A proline in a loop of the target, a polyprenyl synthetase from Myxococcia, was the most distinctive feature of this site: four aromatic side chains of the starting 81-residue minibinder gathered around its ring. All structures and outcomes here were computed, so "higher" and "lower" reflect predictions rather than measured affinities.

Target sequence: MYVARNKDTRRMAQGQMNLDSWMADVRRQVDLLLERFFEAKAKEAEALSPRAIDLVTEVKHLTMRGGKRLRPIVTAAAFRAAHGPGPVGATFEVGASLELLQTYLLIHDDWMDEDVERRGGPAVHYAFQQKHDHAHLGASLGILAGDLASTFSWELFLDGQFPEGCRHDANVLFVKIQKEVFAGQQLDLMADEDVERMHDLKTGSYTTRGPAELGGLLANADEKAMRALHDWSTPLGVAFQLRDDLLSTFGSAQETGKPGDDLRHGKHNAVIGAFRKRAPDDAALAVVDAVWGRPHASDEAVAAATVVLAEAKADVEARLSILADDAMTALTSGPFDDEAKQMLEEVTRRLTDRGS

Starting binder sequence: MRKLDRRQILDLRYFIRYLEYHFPDISLEELYELFSEFDDLDDVFDFVFDEIGYDYELPEYQEYFEERYTLDELLDVIKNY

Predicted starting complex, target first:
Amino acid sequence: MYVARNKDTRRMAQGQMNLDSWMADVRRQVDLLLERFFEAKAKEAEALSPRAIDLVTEVKHLTMRGGKRLRPIVTAAAFRAAHGPGPVGATFEVGASLELLQTYLLIHDDWMDEDVERRGGPAVHYAFQQKHDHAHLGASLGILAGDLASTFSWELFLDGQFPEGCRHDANVLFVKIQKEVFAGQQLDLMADEDVERMHDLKTGSYTTRGPAELGGLLANADEKAMRALHDWSTPLGVAFQLRDDLLSTFGSAQETGKPGDDLRHGKHNAVIGAFRKRAPDDAALAVVDAVWGRPHASDEAVAAATVVLAEAKADVEARLSILADDAMTALTSGPFDDEAKQMLEEVTRRLTDRGS
Amino acid sequence: MRKLDRRQILDLRYFIRYLEYHFPDISLEELYELFSEFDDLDDVFDFVFDEIGYDYELPEYQEYFEERYTLDELLDVIKNY
Repeated sequence: MYVARNKDTRRMAQGQMNLDSWMADVRRQVDLLLERFFEAKAKEAEALSPRAIDLVTEVKHLTMRGGKRLRPIVTAAAFRAAHGPGPVGATFEVGASLELLQTYLLIHDDWMDEDVERRGGPAVHYAFQQKHDHAHLGASLGILAGDLASTFSWELFLDGQFPEGCRHDANVLFVKIQKEVFAGQQLDLMADEDVERMHDLKTGSYTTRGPAELGGLLANADEKAMRALHDWSTPLGVAFQLRDDLLSTFGSAQETGKPGDDLRHGKHNAVIGAFRKRAPDDAALAVVDAVWGRPHASDEAVAAATVVLAEAKADVEARLSILADDAMTALTSGPFDDEAKQMLEEVTRRLTDRGS
Repeated sequence: MRKLDRRQILDLRYFIRYLEYHFPDISLEELYELFSEFDDLDDVFDFVFDEIGYDYELPEYQEYFEERYTLDELLDVIKNY
């Protein structure tokens, strides 16, 4: 017989929530789920053909090679904030599904954007190109790998344990998320001038808004809580991407790797959008044009462009602050208790103020 | 012992995943043998609290599972996991 000892005094003294530890535990448990999932999928693929393992392997490599598991964290946090009953692990299939959705999108985006690197390794289309010494075959296998990741995302989503009566709404929402992402990616490829709409659709939809609303459905949240989750997560998603745009334009080697990355790649990000909106004179345009879309632009030319972009930087910083405040106001006005507010405030801080 | 439906089995499987995460060096077979010597779920949660200390989710799991399930039901799901 196991004999319990003096547990109540120590646990009462340690009753404060440690959000960093909780988020790390969610991330690690989702990573464990994904590892087991990929092990099972590799066996299923092998039963079809030894060659079929290769697609599973590349989807697994990209999925497991990085990522902060923000979507599972947002989903789990929304579930708890809406007083979802029972184990938080009931959200992990949905969280893992969103990670596979991201993997799918990244595989296809890397080919569309002609990127050869992702998360410190080769993009999937490029990995296959190198393996087979064949660009078209590499692209073709990349298309299939993305399709497979999308299928895996749905497979995990179908295992999501939504309360009775929430399943149809959850399916509709998951379809809506994907339609929004596709529209956002189309806007990005066509360099649409409404950068905030593009960020909201391409990234916010499946990074914050979708995950938060799915967490609410898992909790069987009422309409008031669902609206508060929507109003919190929508500005948060745009703020998250504005922060990324600032780092990718002005960042240091520690934060973005290389200053001016978005400038050299010719990215239509929020900083460039704000710059153009100010109707800059020809001298300012020429300084930015010397680096924009020029992969070999010198560090000196990049530094000159960042000086010219200082007012656009301030505009984006001000907009980011407004969006973060809107997210915080939604929390304060929402039906959340103090513990739930603390949790969602920490998620907000991680996505807007504290970096990746 | 009643027959658990799909949702109830999944609830208990989520707790088993929590146990696996916090006890990576103890197999489920070993946990089954240990928990088989206990009288109820309160003993299970006493053991888990003593071994891992405070965890944010653990009080919620204790309240939820003690209200809804028995030790024998947990053991049955572990055995068939």

That proline was target P87, and its partners were binder Y14 from helix 1 and Y61, Y64 and F65 from helix 4. Helix 1 also lay against target D25, R28, Q29, R36, E93 and Q161. Binder Y56, in a loop, rested on target M17, W22, E339 and M343, while its neighbour E57 hydrogen-bonded to target W22 and formed a salt bridge with target R80. This design served as the first lead.

Trial 1 made the mutation P59N in binder helix 4, and predicted affinity was far lower. The proline had no stable contact with the target, yet with asparagine the binder could no longer be placed reliably. Proline restricts the backbone and may have helped set the local shape, but the contacts did not explain the loss. The starting design remained the current lead.

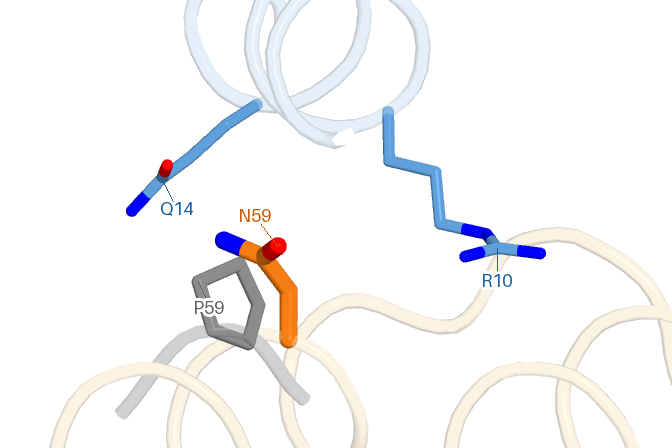
Binder mutation P59N, with the old side chain in gray, the new one in orange, and target R10 and Q14 in blue. Only one of the repeated predictions is pictured each time, with dashes for its possible hydrogen bonds; some don't hold up in repeat predictions, and the text doesn't count them.

Trial 2, R17M in helix 1, gave higher predicted affinity. The arginine had formed a salt bridge with target E93 and a hydrogen bond to the backbone of target G89. Methionine gave up both and settled against target F92. Elsewhere, binder Y81 gained a hydrogen bond to target R36, and binder L10 drew back from target Q161. A flexible nonpolar chain on an aromatic ring may have been worth more than polar bonds that must compete with water. R17M was carried forward.

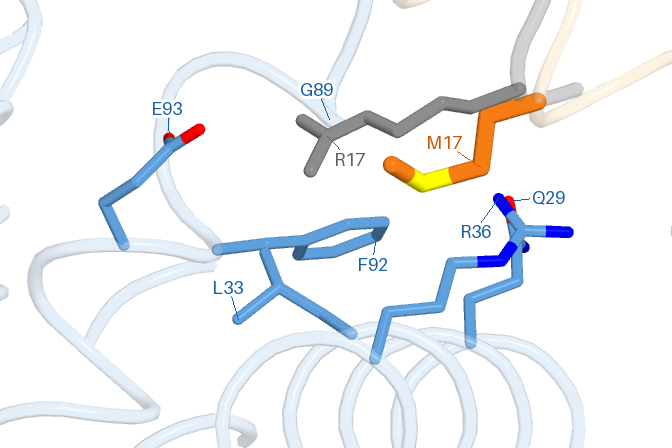
Binder mutation R17M with target Q29, L33, R36, G89, F92 and E93.

In trial 3, Y64F in helix 4 left predicted affinity far lower than that of the current lead. Tyrosine had covered target P85, G86 and P87, whereas phenylalanine reached only the last two. Helix 1 contacts changed as well: binder Y14 lost its packing against target P87, A90 and Q161 and met target F92, while binder R7 gained contacts with Q161. The cost of removing a single hydroxyl may therefore have come from a wider shift in how the binder sat. The mutation was dropped.

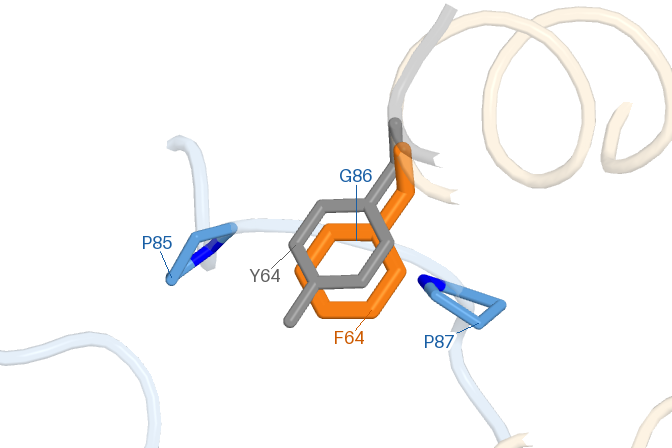
Binder mutation Y64F beside target P85, G86 and P87.

Trial 4 introduced Y21A in helix 1, and predicted affinity came out higher. The tyrosine had hydrogen-bonded to target D25 and lain across D25, R28 and Q29. Alanine kept only the contacts with R28 and Q29, but binder M17 now also reached target L33. A plausible reading was that the small side chain, which also favors a helix, let the two surfaces fit together better. The current lead became R17M/Y21A.

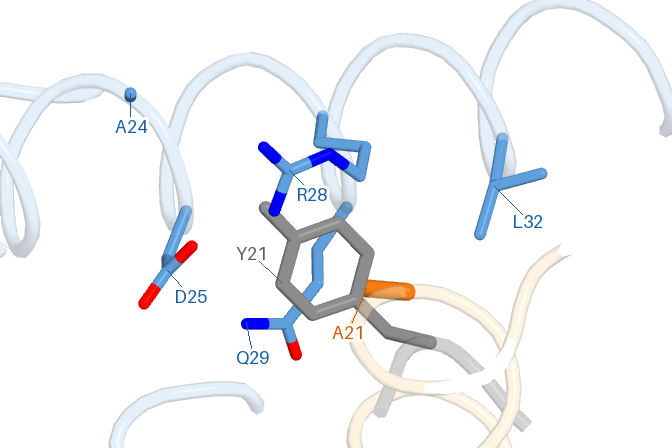
Binder mutation Y21A with target A24, D25, R28, Q29 and L32.

With D5N in trial 5, predicted affinity was essentially unchanged. Neither aspartate nor asparagine at this loop position near the binder's N-terminus made a lasting contact with the target, which was consistent with the charge mattering little. The mutation was not kept.

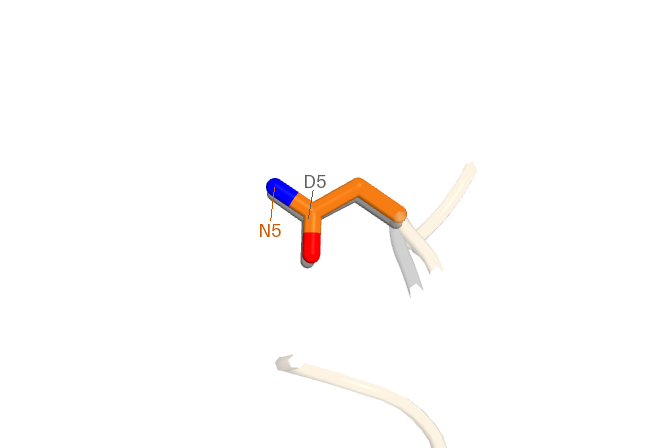
Binder mutation D5N, with no target residue near enough to be drawn.

Trial 6 tested Y56Q in the loop before helix 4 and returned lower predicted affinity. The tyrosine had spanned target M17, W22, E339 and M343, and glutamine retained only W22. Two methionines and a tryptophan make a largely nonpolar patch, which a broad ring probably covered better than a slim, polar amide. Y56 stayed in the current lead.

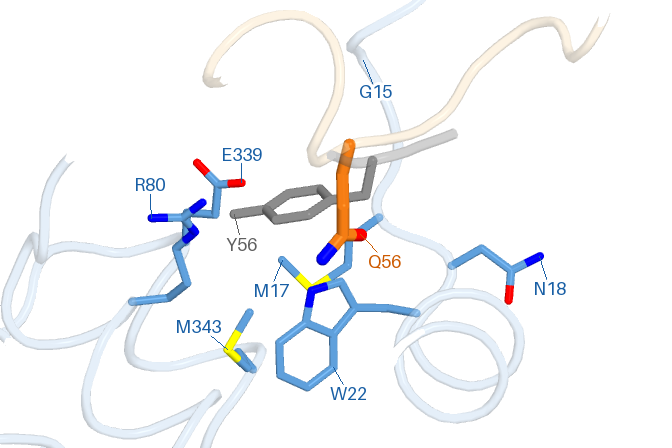
Binder mutation Y56Q with target residues including M17, W22, R80, E339 and M343.

For trial 7, Y64S, predicted affinity was far lower. In the current lead the tyrosine touched target G86 and P87, while serine touched P87 alone. Binder Y14 came off target P87, binder M17 came off target Q29, and binder Y54 lost a hydrogen bond to the backbone of target Q16. New contacts from binder Y56, E57 and E60 to target R80, V88 and P87, respectively, did not compensate. Neither the ring of phenylalanine nor the hydroxyl of serine had sufficed, and both variants separated Y14 from P87, suggesting that the whole tyrosine helped seat the binder on this loop. Y64 was retained.

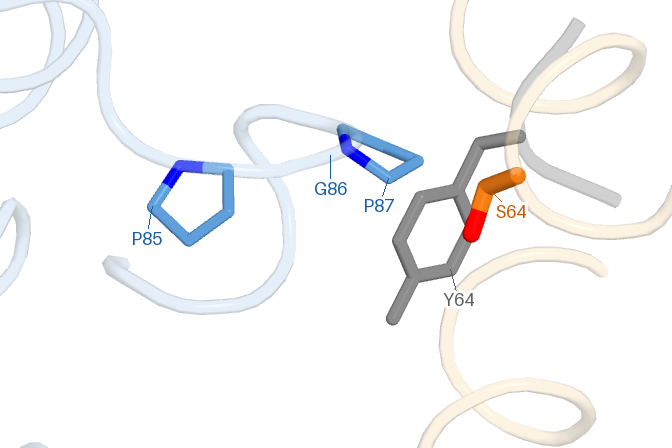
Binder mutation Y64S beside target P85, G86 and P87.

Trial 8 placed Y18E in helix 1, and predicted affinity was much lower. The tyrosine had leaned on target Q29, and with glutamate no dependable bound arrangement emerged. Losing the ring and adding a negative charge to an already acidic binder could both have contributed, although that one contact hardly accounted for so large an effect. The current lead stood.

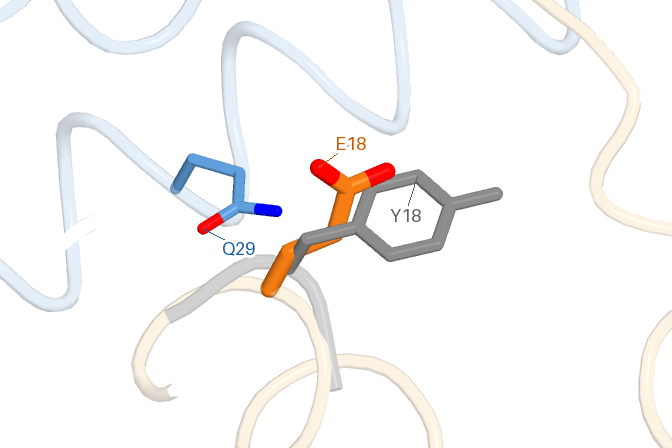
Binder mutation Y18E with target Q29.

Trial 9 combined R6T/M17V/H22Y, all in helix 1, and gave lower predicted affinity. Threonine lost the salt bridge that binder R6 had made with target D159. Valine kept target Q29 but fell short of L33 and F92, both of which methionine had reached. Tyrosine at binder position 22 preserved the histidine's hydrogen bond to target D25 and added packing against it. The lost salt bridge and the lost nonpolar contacts were both plausible causes, but the effects could not be separated. None of the three mutations was kept.

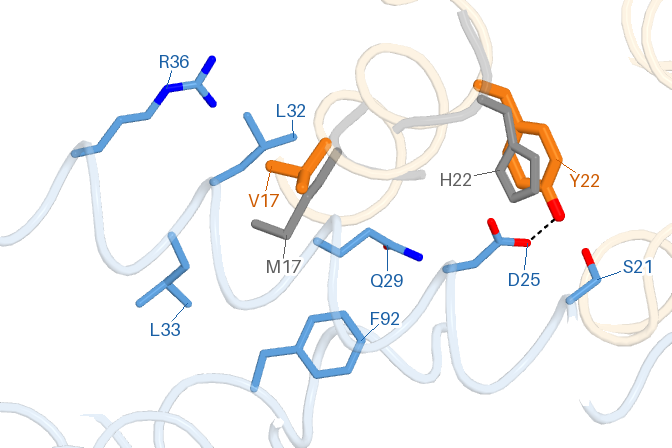
Binder mutations M17V/H22Y with target residues including D25, Q29, L33 and F92.

Trial 10 combined L10K/F49Y/Y54D, and predicted affinity was higher. In helix 1, leucine had only grazed target Q161, whereas lysine lay against it and formed a salt bridge with target E93, the residue once paired with binder R17. In helix 3, tyrosine rested on target R10 just as phenylalanine had. In the following loop, Y54D gave up packing on target Q14 and hydrogen bonds to the backbone of target Q14 and Q16, leaving a marginal contact with R10. The new salt bridge was an appealing explanation, but this trial did not isolate it. All three mutations joined R17M/Y21A in the current lead.

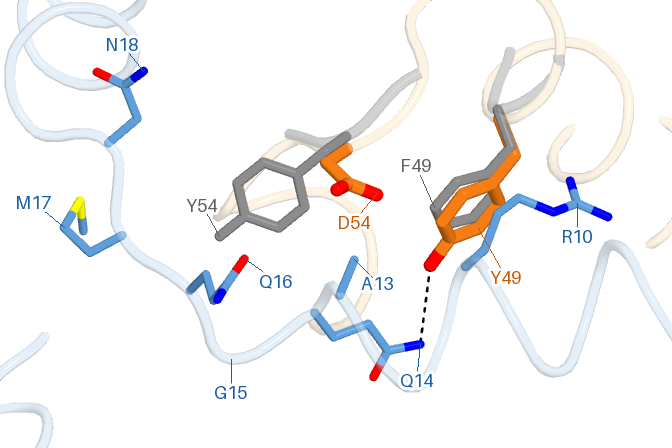
Binder mutations F49Y/Y54D with target residues including R10, A13, Q14 and Q16.

D42E, in trial 11, left predicted affinity about level. The aspartate in helix 3 had formed a salt bridge with target K7, and the longer glutamate found no consistent partner. That ion pair apparently contributed little, as is common for charges open to water. The current lead kept D42.

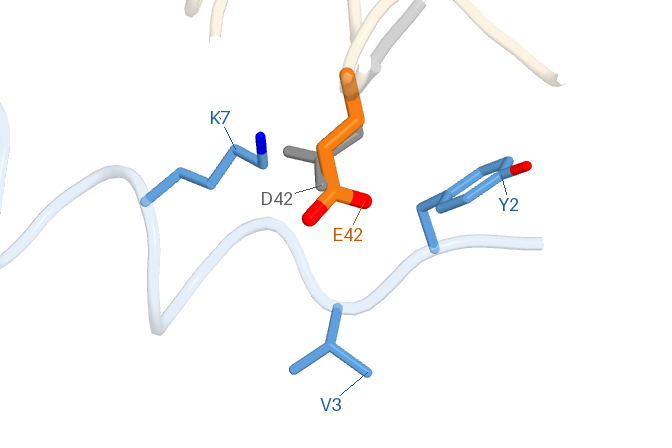
Binder mutation D42E with target Y2, V3 and K7.

Trial 12 applied P59N to the current lead, and predicted affinity was about the same. Where proline had made no stable contact, asparagine just brushed target R10. Binder D11 gained contact with target P87 and binder E60 with target R80, while binder Y56 lost its packing on target W22, E339 and M343. These changes may have offset each other. The contrast with trial 1 suggested that the effect of a mutation depended on the rest of the sequence, although the contacts did not show why. It was not adopted.

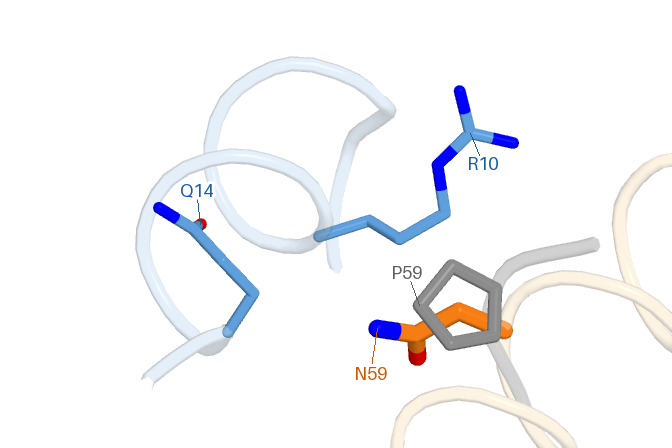
Binder mutation P59N with target R10 and Q14.

In trial 13, Y14S/Y49E/E57V made predicted affinity far lower. Binder Y14 had contacted target P87, G89, A90, E93 and Q161, with a hydrogen bond to E93. Binder Y49 had rested on target R10, and binder E57 had bonded to target W22 and R80 while packing against W22 and V88. The variant could not be positioned with confidence, so no new contacts could be assigned. Stripping interactions from three helices at once probably undid the interface, but no single mutation could be blamed. The set was discarded.

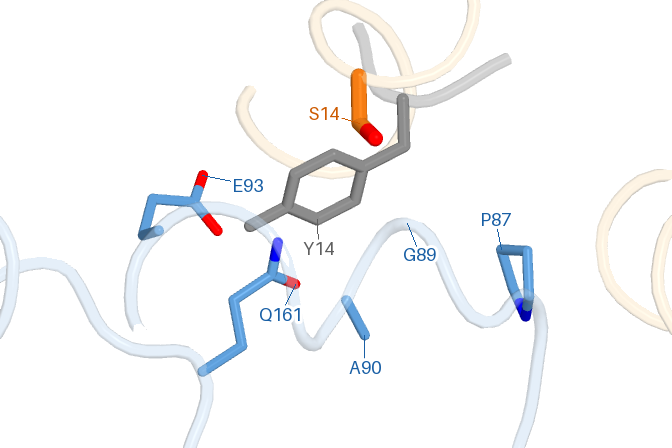
Binder mutation Y14S with target P87, G89, A90, E93 and Q161.

Trial 14 made the reversion D54Y, with no appreciable change in predicted affinity. The aspartate had scarcely reached target R10. The restored tyrosine lay on target A13 without recovering its earlier backbone hydrogen bonds, and binder Y18 lost contact with target Q29. Since either residue served about equally at position 54, the gain in trial 10 more likely came from L10K, F49Y or both. D54 was retained.

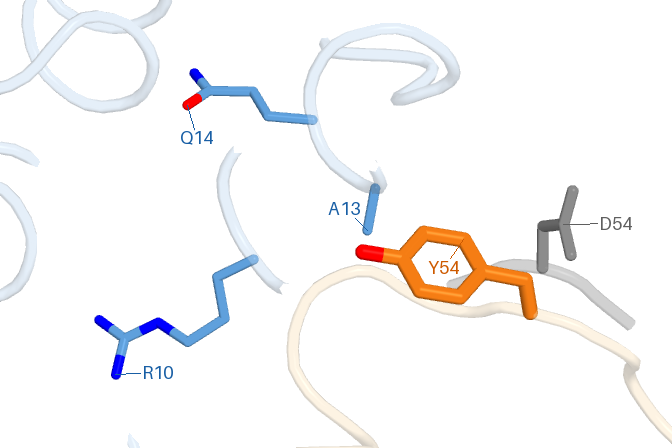
Binder mutation D54Y with target R10, A13 and Q14.

The best design overall was the one from trial 10, carrying L10K/R17M/Y21A/F49Y/Y54D. Its predicted affinity was far higher than that of the start, and its interface was modelled with confidence.

Final binder sequence: MRKLDRRQIKDLRYFIMYLEAHFPDISLEELYELFSEFDDLDDVFDFVYDEIGDDYELPEYQEYFEERYTLDELLDVIKNY

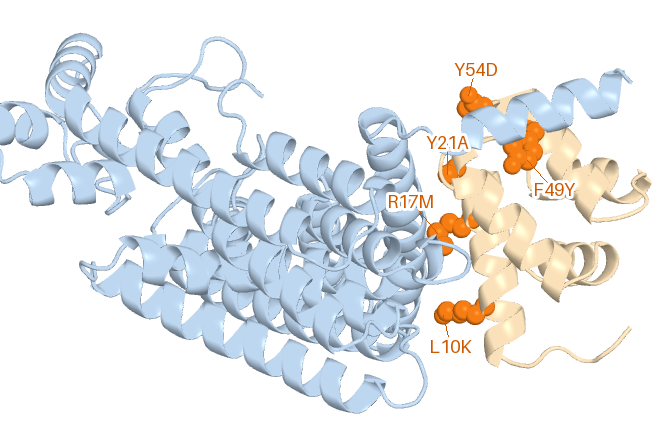
The whole final complex, with the target in pale blue, the binder in pale orange, and side chains that differ from the start as orange spheres.

The predictions favored a binder that surrounded target P87 with aromatic rings, supplied by Y14, Y61, Y64 and F65. Of these, only position 64 was tested alone, and tyrosine was strongly preferred there. Along binder helix 1, they favored a long nonpolar side chain at 17 to reach target L33 and F92, a small one at 21 opposite target R28 and Q29, and tyrosine over glutamate at 18. An aromatic ring at binder position 56 suited the patch around target W22 better than an amide. Binder K10 paired with target E93, binder Y49 on target R10, and binder E57 between target W22 and R80 also belonged to the favored interface, though the evidence came only from combined mutations. Binder positions 5, 42 and 54 tolerated the changes tried.

The predictions argued against phenylalanine or serine at 64, glutamate at 18, glutamine at 56, and the combinations R6T/M17V/H22Y and Y14S/Y49E/E57V, and proline was the safer choice at 59. They also gave no reason to protect every polar bond: at binder positions 17 and 21, exchanging such bonds for a nonpolar side chain of suitable size gave higher predicted affinity.